# Substitutions in an antibody against a Vagococcus DUF739 family protein

Target, a DUF739 family protein from Vagococcus: MEEIVYFDYSELRGRFRSRGFTQEELAKSLKMSKTSLSNKLNNKARFDSIEILALSSILGICDDDISLYFFKVSVQKTELKELV

Starting antibody Fv, numbered sequentially along each chain: VH: QVQLLESGGKLVKPGGSLRLSCAASGFTFSDYNMIWIRQAPGKGLEWISYIFSDSDDAIYADSLMGRFTISRDNAKNSLYLQMNSLRTEDTAVYYCARAPKPSYDYGSWGSYIDHWGQGTLVTVSS VL: DIVMTQSPLSLPVTPGEPASISCRSSQSLSLKYFKSFLEWYLQKPGQSPQLLIYLASNRASGVPDRFSGSGSGTDFTLKISRVEAEDAGVYYCMQSLGIPFTFGGGTKVEIK

A model of the two together, with the target as the first chain:
């Protein structure tokens, strides 16, 4: 079954850049491989809830803004027609 | 039981090269991130390098200046440290170490050092 | 890098007496939802280090309950309620908040 939900991480990418992180530096802070973080940011893998809290803590993201950074959904428009 | 056994430490001249090995047993080696740490004689502990289990990605202490390369061979349950352009300040006991698996409460961010090998002595002297 | 400072440098202790070792970090190791990223290791004479306490207060497997860790923010303490001869060695704190991992300078515990 094809993935139809993609998370738009543009706000998250902007946030960590504004806080002075490259993607590699952010991975190092999480003690996560560069490959693993890249896969998650590119929707090839998912962040779990602990990773979301860890990133929020590192980047100073308040609880009310978590959805902006992690749950901004980009729905695949070609797949929407197949839903009943 | 977790065992980490380093080997390859010896006397080398400044500018020389040396490869350290660490044989792992008692755990599924391919599931664990691995670490090199060193201790100069009579001195404290210094982290050197960290290698991830899910890729060949590695992180190095800035003080190494690109002279060391960490690697692993999961088929042989072995961790390696290639040391080039050795200096007298690299004289130390080198420890192989293991990071724990990600936990429910901290994931990968809760990584530390849960097991240490016995160490192998590298002496860099003319 | 996060600088870790230990005190005292040397701690002579009579067997059966308590001991306390202080560790301070150059920045907070405590976060909103997470215990502090601070470990304690013991290096007995002629041996490699061994884990005593992880994430500030959790005893590692097989570590006697006379060892306890506490603290938050930048100030941490390792306590030994009743020191035994086998507790002699150098105690190191380590921050695990980020890479590079950084260690305190060590506290040598000597049994009188």
């Amino acid at each position: 079954m094809e993935e139809i939900v993609y998370f738009d991480y543009s706000e998250l990418r902007g946030r960590f850049r504004s806080r002075g992180f490259t993607q590699e530096e952010l991975a190092k802070s999480l003690k996560m491989s560069k490959t693993s973080l890249s896969n998650k940011l590119n929707n090839k893998a998912r962040f779990d809830s602990i990773e979301i809290l860890a990133l929020s803590s590192i980047l100073g993201i308040c609880d009310d803004d978590i959805s902006l950074y992690f749950f901004k959904v980009s729905v695949q428009k070609t797949e929407l027609k197949e839903l009943v | 039981q977790v065992q980490l056994l380093e080997s390859g430490g010896k006397l080398v001249k400044p500018g020389g090269s040396l490869r350290l090995s660490c044989a792992a047993s008692g755990f599924t080696f391919s599931d664990y991130n691995m670490i090199w740490i060193r201790q100069a004689p009579g001195k404290g502990l210094e982290w050197i390098s960290y290698i991830f289990s899910d890729s060949d990605d590695a992180i190095y202490a800035d003080s190494l200046m690109g002279r060391f390369t960490i690697s692993r061979d999961n088929a042989k349950n072995s961790l390696y440290l290639q040391m080039n352009s050795l200096r007298t300040e690299d004289t130390a006991v080198y420890y192989c170490a293991r990071a724990p698996k990600p936990s429910y409460d901290y994931g990968s961010w809760g990584s530390y050092i849960d097991h240490w090998g016995q160490g192998t002595l590298v002496t860099v002297s003319s | 890098d996060i600088v870790m400072t230990q005190s005292p440098l040397s701690l002579p202790v009579t067997p059966g007496e308590p001991a306390s070792i202080s560790c301070r970090s150059s920045q907070s190791l405590s976060l909103k939802y997470f215990k502090s990223f601070l470990e304690w290791y013991l290096q007995k004479p002629g041996q490699s280090p061994q884990l005593l306490i992880y994430l500030a207060s959790n005893r590692a497997s097989g570590v006697p309950d006379r060892f306890s860790g506490s603290g938050s923010g930048t100030d941490f303490t390792l306590k030994i309620s009743r020191v035994e001869a086998e507790d002699a060695g150098v105690y190191y704190c380590m921050q695990s908040l980020g890479i590079p991992f950084t260690f305190g300078g060590g506290t040598k515990v000597e049994i009188k």

All structures and outcomes below were computed, and none was tested experimentally.

## Heavy-chain Y104R + Y106G

Heavy-chain Y104R + Y106G was predicted to weaken binding relative to the starting design, the first parent. Both CDR-H3 tyrosines had grazed target I50; glycine still did, but arginine made no lasting contact. Nearby, heavy-chain S108 and W109 lost hydrogen bonds to the target's S29–K31 backbone, suggesting a disturbed loop. The parent was kept.

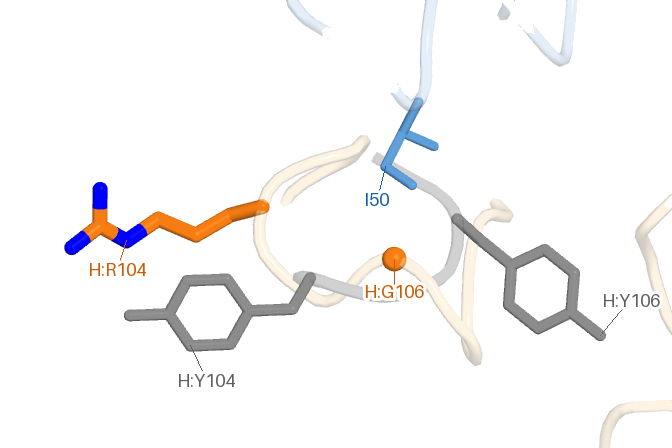
Heavy-chain Y104R + Y106G near target I50, with old side chains gray, new ones orange and target residues blue. Throughout, dashed lines are the polar contacts of just the one model drawn; the text counts only contacts that most of the models share.

## Light-chain F34I + I99W

With light-chain F34I + I99W, the antibody was expected to be a weaker binder, and the parent remained. In CDR-L1, I34 preserved the packing against target L53 and A54. In CDR-L3, W99 still lay against target K28 and K31 and added a hydrogen bond to the K28 backbone. However, heavy-chain S108 and W109 again lost bonds to the target backbone, which may have outweighed that gain.

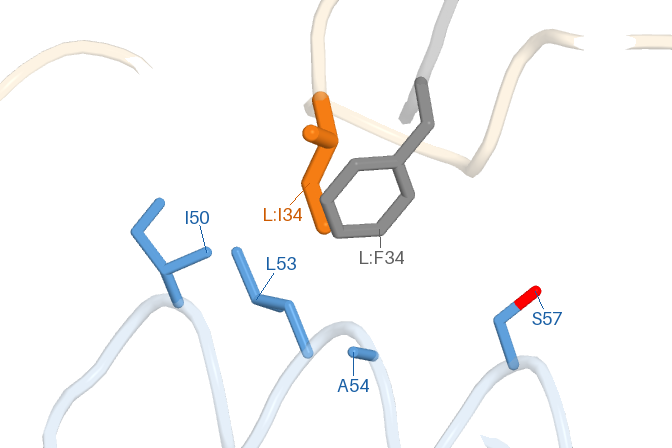
Light-chain F34I beside target I50, L53, A54 and S57.

## Heavy-chain Y104F + light-chain I99F

Heavy-chain Y104F + light-chain I99F was predicted to strengthen binding. F104 stayed marginal to target I50, while F99 rested against target K28 and K31, whose long aliphatic stems can suit an aromatic face. Heavy-chain W109 gained packing with target K31, and light-chain F34 with target I50, although light-chain L97 lost its backbone hydrogen bond to K31. Neither substitution could be credited alone, and both entered the new parent.

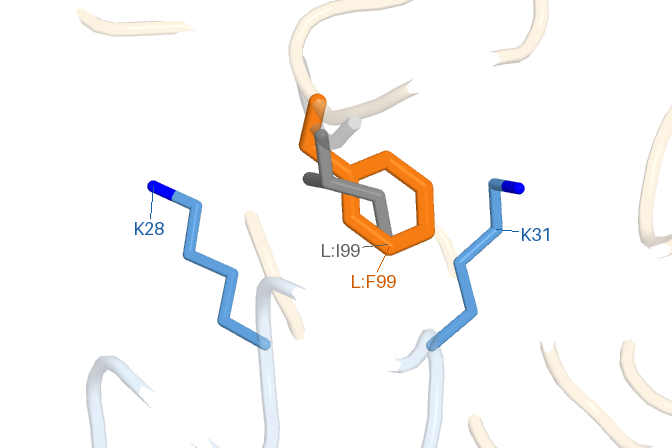
Light-chain I99F beside target K28 and K31.

## Heavy-chain D54T + Y106H

A much weaker binder was expected from heavy-chain D54T + Y106H, which was discarded. In CDR-H2, D54 had hydrogen-bonded to target S33; threonine only brushed target T22 as the antibody moved. H106 bonded to the target S57 backbone, but the salt bridge between heavy-chain D57 and target K34 disappeared. The aspartate at 54 may have helped fix the orientation.

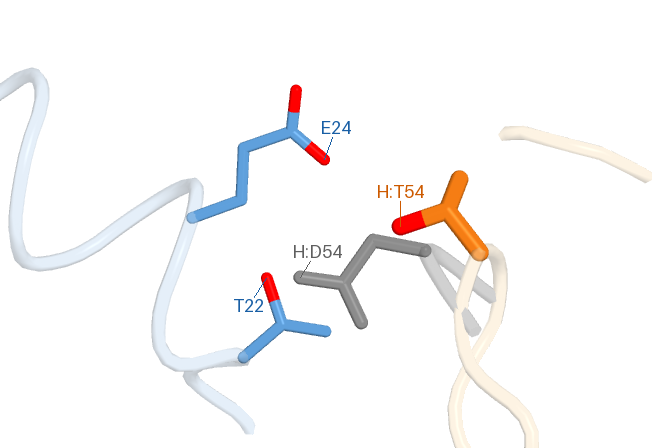
Heavy-chain D54T near target T22 and E24, with the old binder overlaid on the new pose.

## Heavy-chain S111D + light-chain F34I

Heavy-chain S111D + light-chain F34I was predicted to weaken binding sharply and was not retained. D111 met target K31 as serine had, forming no salt bridge. I34 gave up phenylalanine's close fit against target I50, L53 and A54. Isoleucine had kept its packing in the earlier trial, so its smaller size was at most a partial explanation.

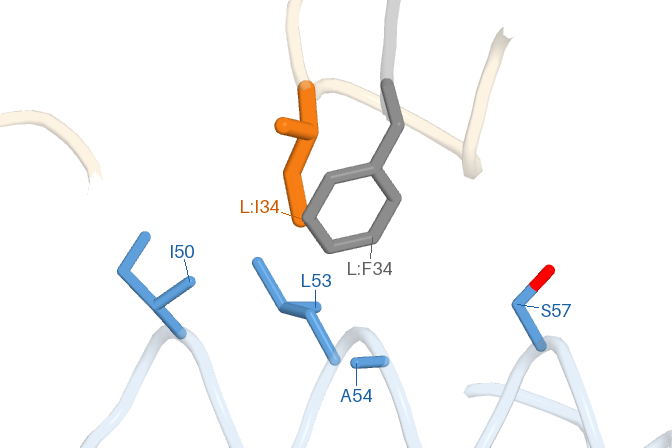
Light-chain F34I with target I50, L53, A54 and S57.

## Heavy-chain S108N + S111G

The heavy-chain S108N + S111G variant was expected to be a weaker binder than the parent, which stood. N108 lost serine's hydrogen bond to the target L30 backbone, and G111 had no side chain to support target K31. Heavy-chain W109 also released K31. New light-chain backbone bonds to target S57 and K31 apparently did not compensate.

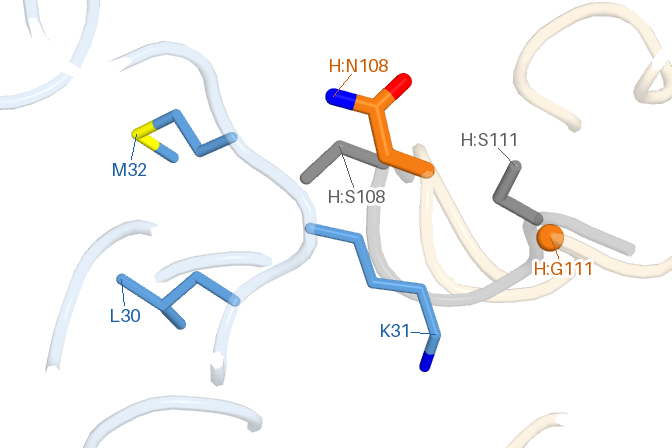
Heavy-chain S108N + S111G beside target L30, K31 and M32.

## Heavy-chain D105W + light-chain F37Y

Combining heavy-chain D105W + light-chain F37Y was predicted to weaken binding greatly, so neither was kept. Before and after, position 105 only skimmed target I50, and position 37 target K31. Heavy-chain W109 lost its packing with target S57, but the contacts did not explain so large an effect.

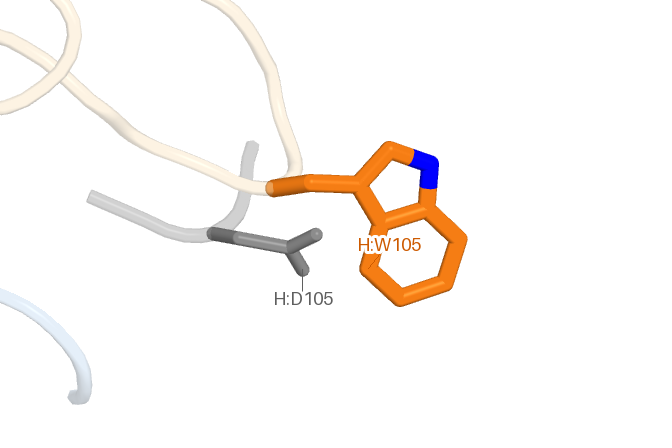
Heavy-chain D105W, with no target residue close enough to draw.

## Light-chain Y33K + F37Y

Light-chain Y33K + F37Y was expected to give a far weaker binder and was set aside. Y33 had laid its ring against target L53 and hydrogen-bonded to target D63. Lysine maintained neither contact, despite a charge complementary to D63, while Y37 stayed peripheral. Heavy-chain S108 traded the target L30 backbone for target D48 and E51. Losing tyrosine's dual role plausibly mattered, although F37Y had also featured in the preceding setback.

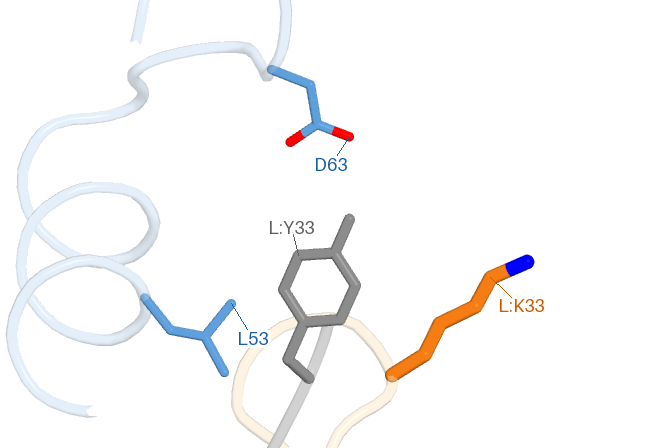
Light-chain Y33K near target L53 and D63.

## Light-chain F37V + L97P

For light-chain F37V + L97P, binding was predicted to weaken severely, leaving the parent in place. Both original residues had lightly touched target K31, and L97 also target S29. The variant could not be placed reliably, so its contacts were unknown. Proline may have distorted CDR-L3, or valine removed supporting bulk.

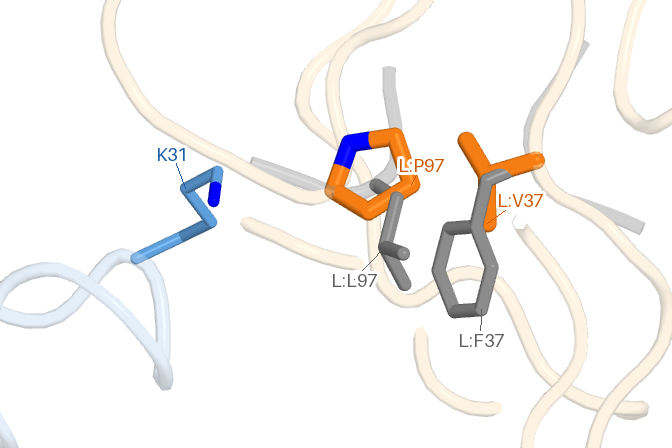
Light-chain F37V + L97P near target K31.

## Heavy-chain F52N + S111F

Heavy-chain F52N + S111F was expected to produce a much weaker binder and was dropped. F52 had covered target K31, M32 and S33, whereas the small, polar asparagine held no persistent contact. F111 still met target K31, but the antibody was repositioned and heavy-chain D54 lost its bond to target S33. The ring at 52 probably helped seat this target loop.

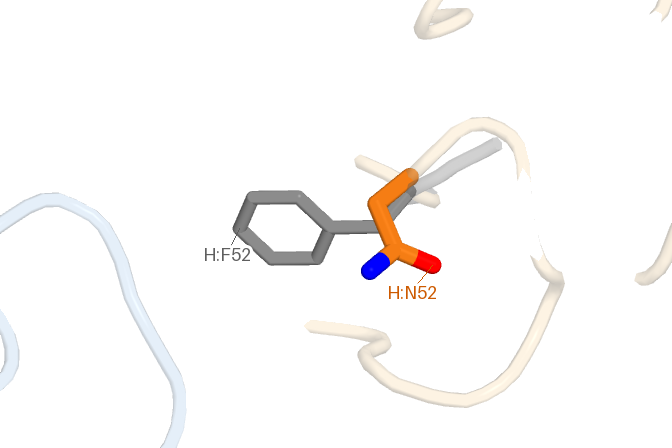
Heavy-chain F52N, with the old binder overlaid on the new pose and no target residue near enough to draw.

## Heavy-chain D105N + light-chain F99T

Heavy-chain D105N + light-chain F99T was predicted to weaken binding markedly, and the parent continued. N105, like aspartate, scarcely reached target I50. T99 reduced the packing against target K28 and K31 to glancing contact, and heavy-chain W109 lost its packing with K31. Threonine seemed too small and polar for the lysine stems, though the lost charge at 105 could have contributed.

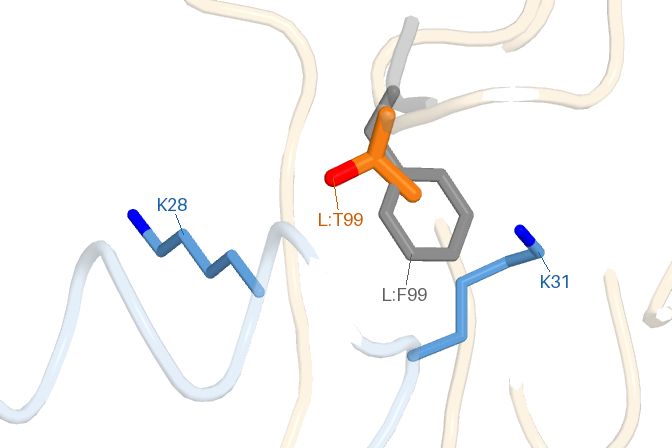
Light-chain F99T beside target K28 and K31.

## Heavy-chain D54H + light-chain Y33R

An antibody carrying heavy-chain D54H + light-chain Y33R was expected to be a far weaker binder and was not pursued. The substitutions removed the side chains that had hydrogen-bonded to target S33 and D63, respectively. No dependable binding arrangement emerged, perhaps because both anchors were changed together.

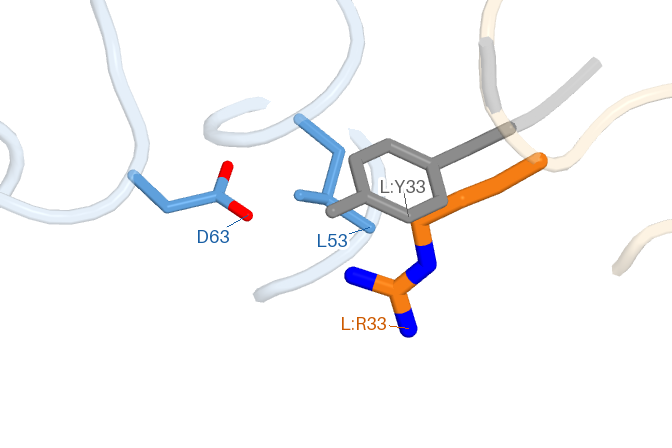
Light-chain Y33R near target L53 and D63, with the variant overlaid on the earlier design's pose.

## Heavy-chain D54L + Y106F

Heavy-chain D54L + Y106F was predicted to weaken binding greatly and was also discarded. The variant's placement was too uncertain to assign contacts. Y106 had only grazed target I50, whereas leucine could not reproduce the D54 hydrogen bond to target S33. Every replacement of D54 had accompanied a large setback, implicating it without isolating it.

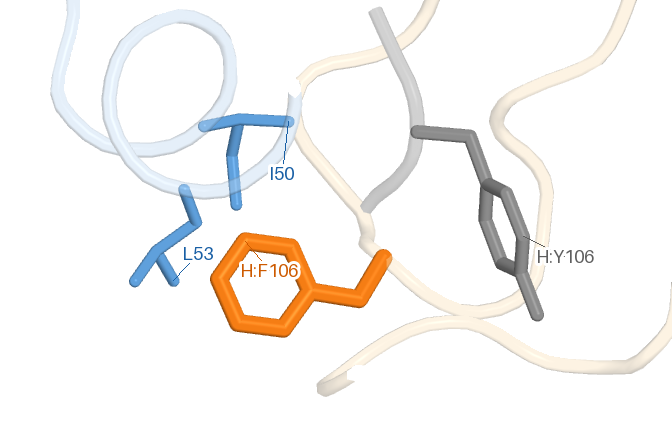
Heavy-chain Y106F near target I50 and L53, with the variant overlaid on the earlier design's pose.

## Heavy-chain S55G + light-chain F101L

The parent was retained over heavy-chain S55G + light-chain F101L, which was expected to be a much weaker binder. G55 lost serine's faint contact with target S33 and T35, and neighboring heavy-chain D54 lost its bond to S33. L101 no longer packed against target K31. A more flexible CDR-H2 and the missing aromatic ring could each have contributed.

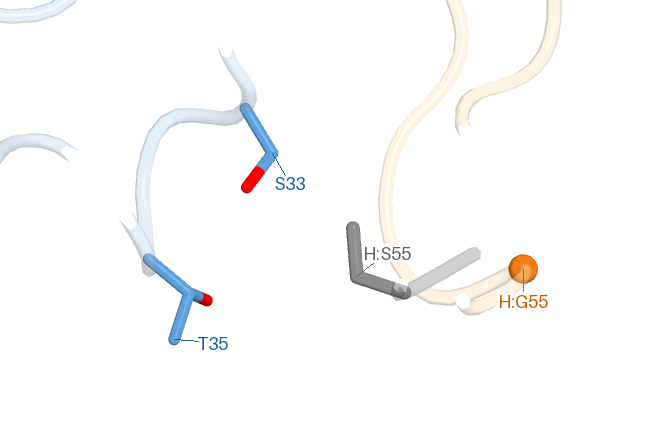
Heavy-chain S55G near target S33 and T35.

## Heavy-chain S108G + W109F

Heavy-chain S108G + W109F was predicted to strengthen binding, and both were adopted. The hydrogen bonds from position 108 to target L30 and from 109 to target S29 and L30 disappeared, as did tryptophan's packing with target K31 and S57. F109 kept the hydrophobic contacts with target L30, A54 and I58 and the backbone bond to K31, while heavy-chain D57 gained packing with target S33. The contacts did not readily explain the improvement; a smaller ring beside a flexible glycine may have fitted with less strain.

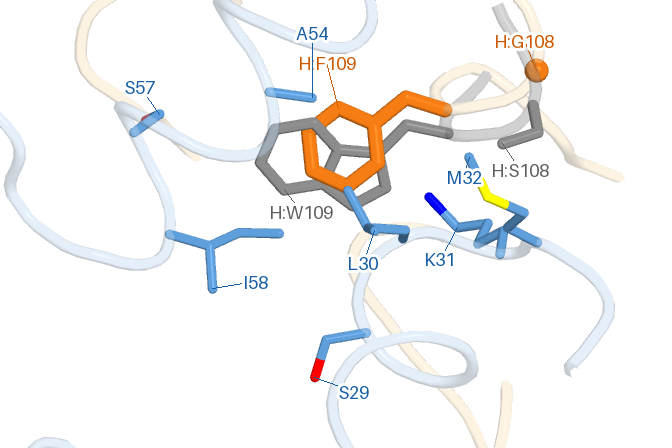
Heavy-chain S108G + W109F among target S29, L30, K31, M32, A54, S57 and I58.

## Final design and the target's preferences

The best design carried heavy-chain Y104F + S108G + W109F and light-chain I99F. Its interface was modelled with confidence, and it was expected to be a much stronger binder than the starting antibody.

Final sequence: VH: QVQLLESGGKLVKPGGSLRLSCAASGFTFSDYNMIWIRQAPGKGLEWISYIFSDSDDAIYADSLMGRFTISRDNAKNSLYLQMNSLRTEDTAVYYCARAPKPSFDYGGFGSYIDHWGQGTLVTVSS VL: DIVMTQSPLSLPVTPGEPASISCRSSQSLSLKYFKSFLEWYLQKPGQSPQLLIYLASNRASGVPDRFSGSGSGTDFTLKISRVEAEDAGVYYCMQSLGFPFTFGGGTKVEIK

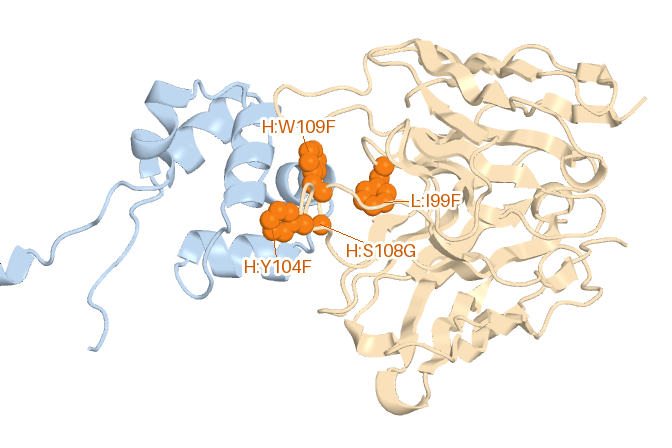
The final complex, with the target pale blue, the binder pale orange and side chains differing from the start as orange spheres.

The predictions favored aromatic side chains around target K31, at heavy-chain 52 and light-chain 99 and 101, together with backbone hydrogen bonds to that lysine. They also favored phenylalanine at heavy-chain 109 against target L30, A54 and I58, and at light-chain 34 against target I50, L53 and A54. Polar anchors flanked this packing: heavy-chain D54 and D57 engaged target S33 and K34, while light-chain K32 and Y33 held target D63.

Because substitutions were paired, individual effects remained inferences. The predictions argued against replacing heavy-chain D54, putting basic residues at light-chain 33, or shrinking the rings around target K31. Marginal contacts such as heavy-chain D105 and light-chain F37 were not evidently safe to change, and preserving hydrophobic fit appeared more useful than simply adding hydrogen bonds.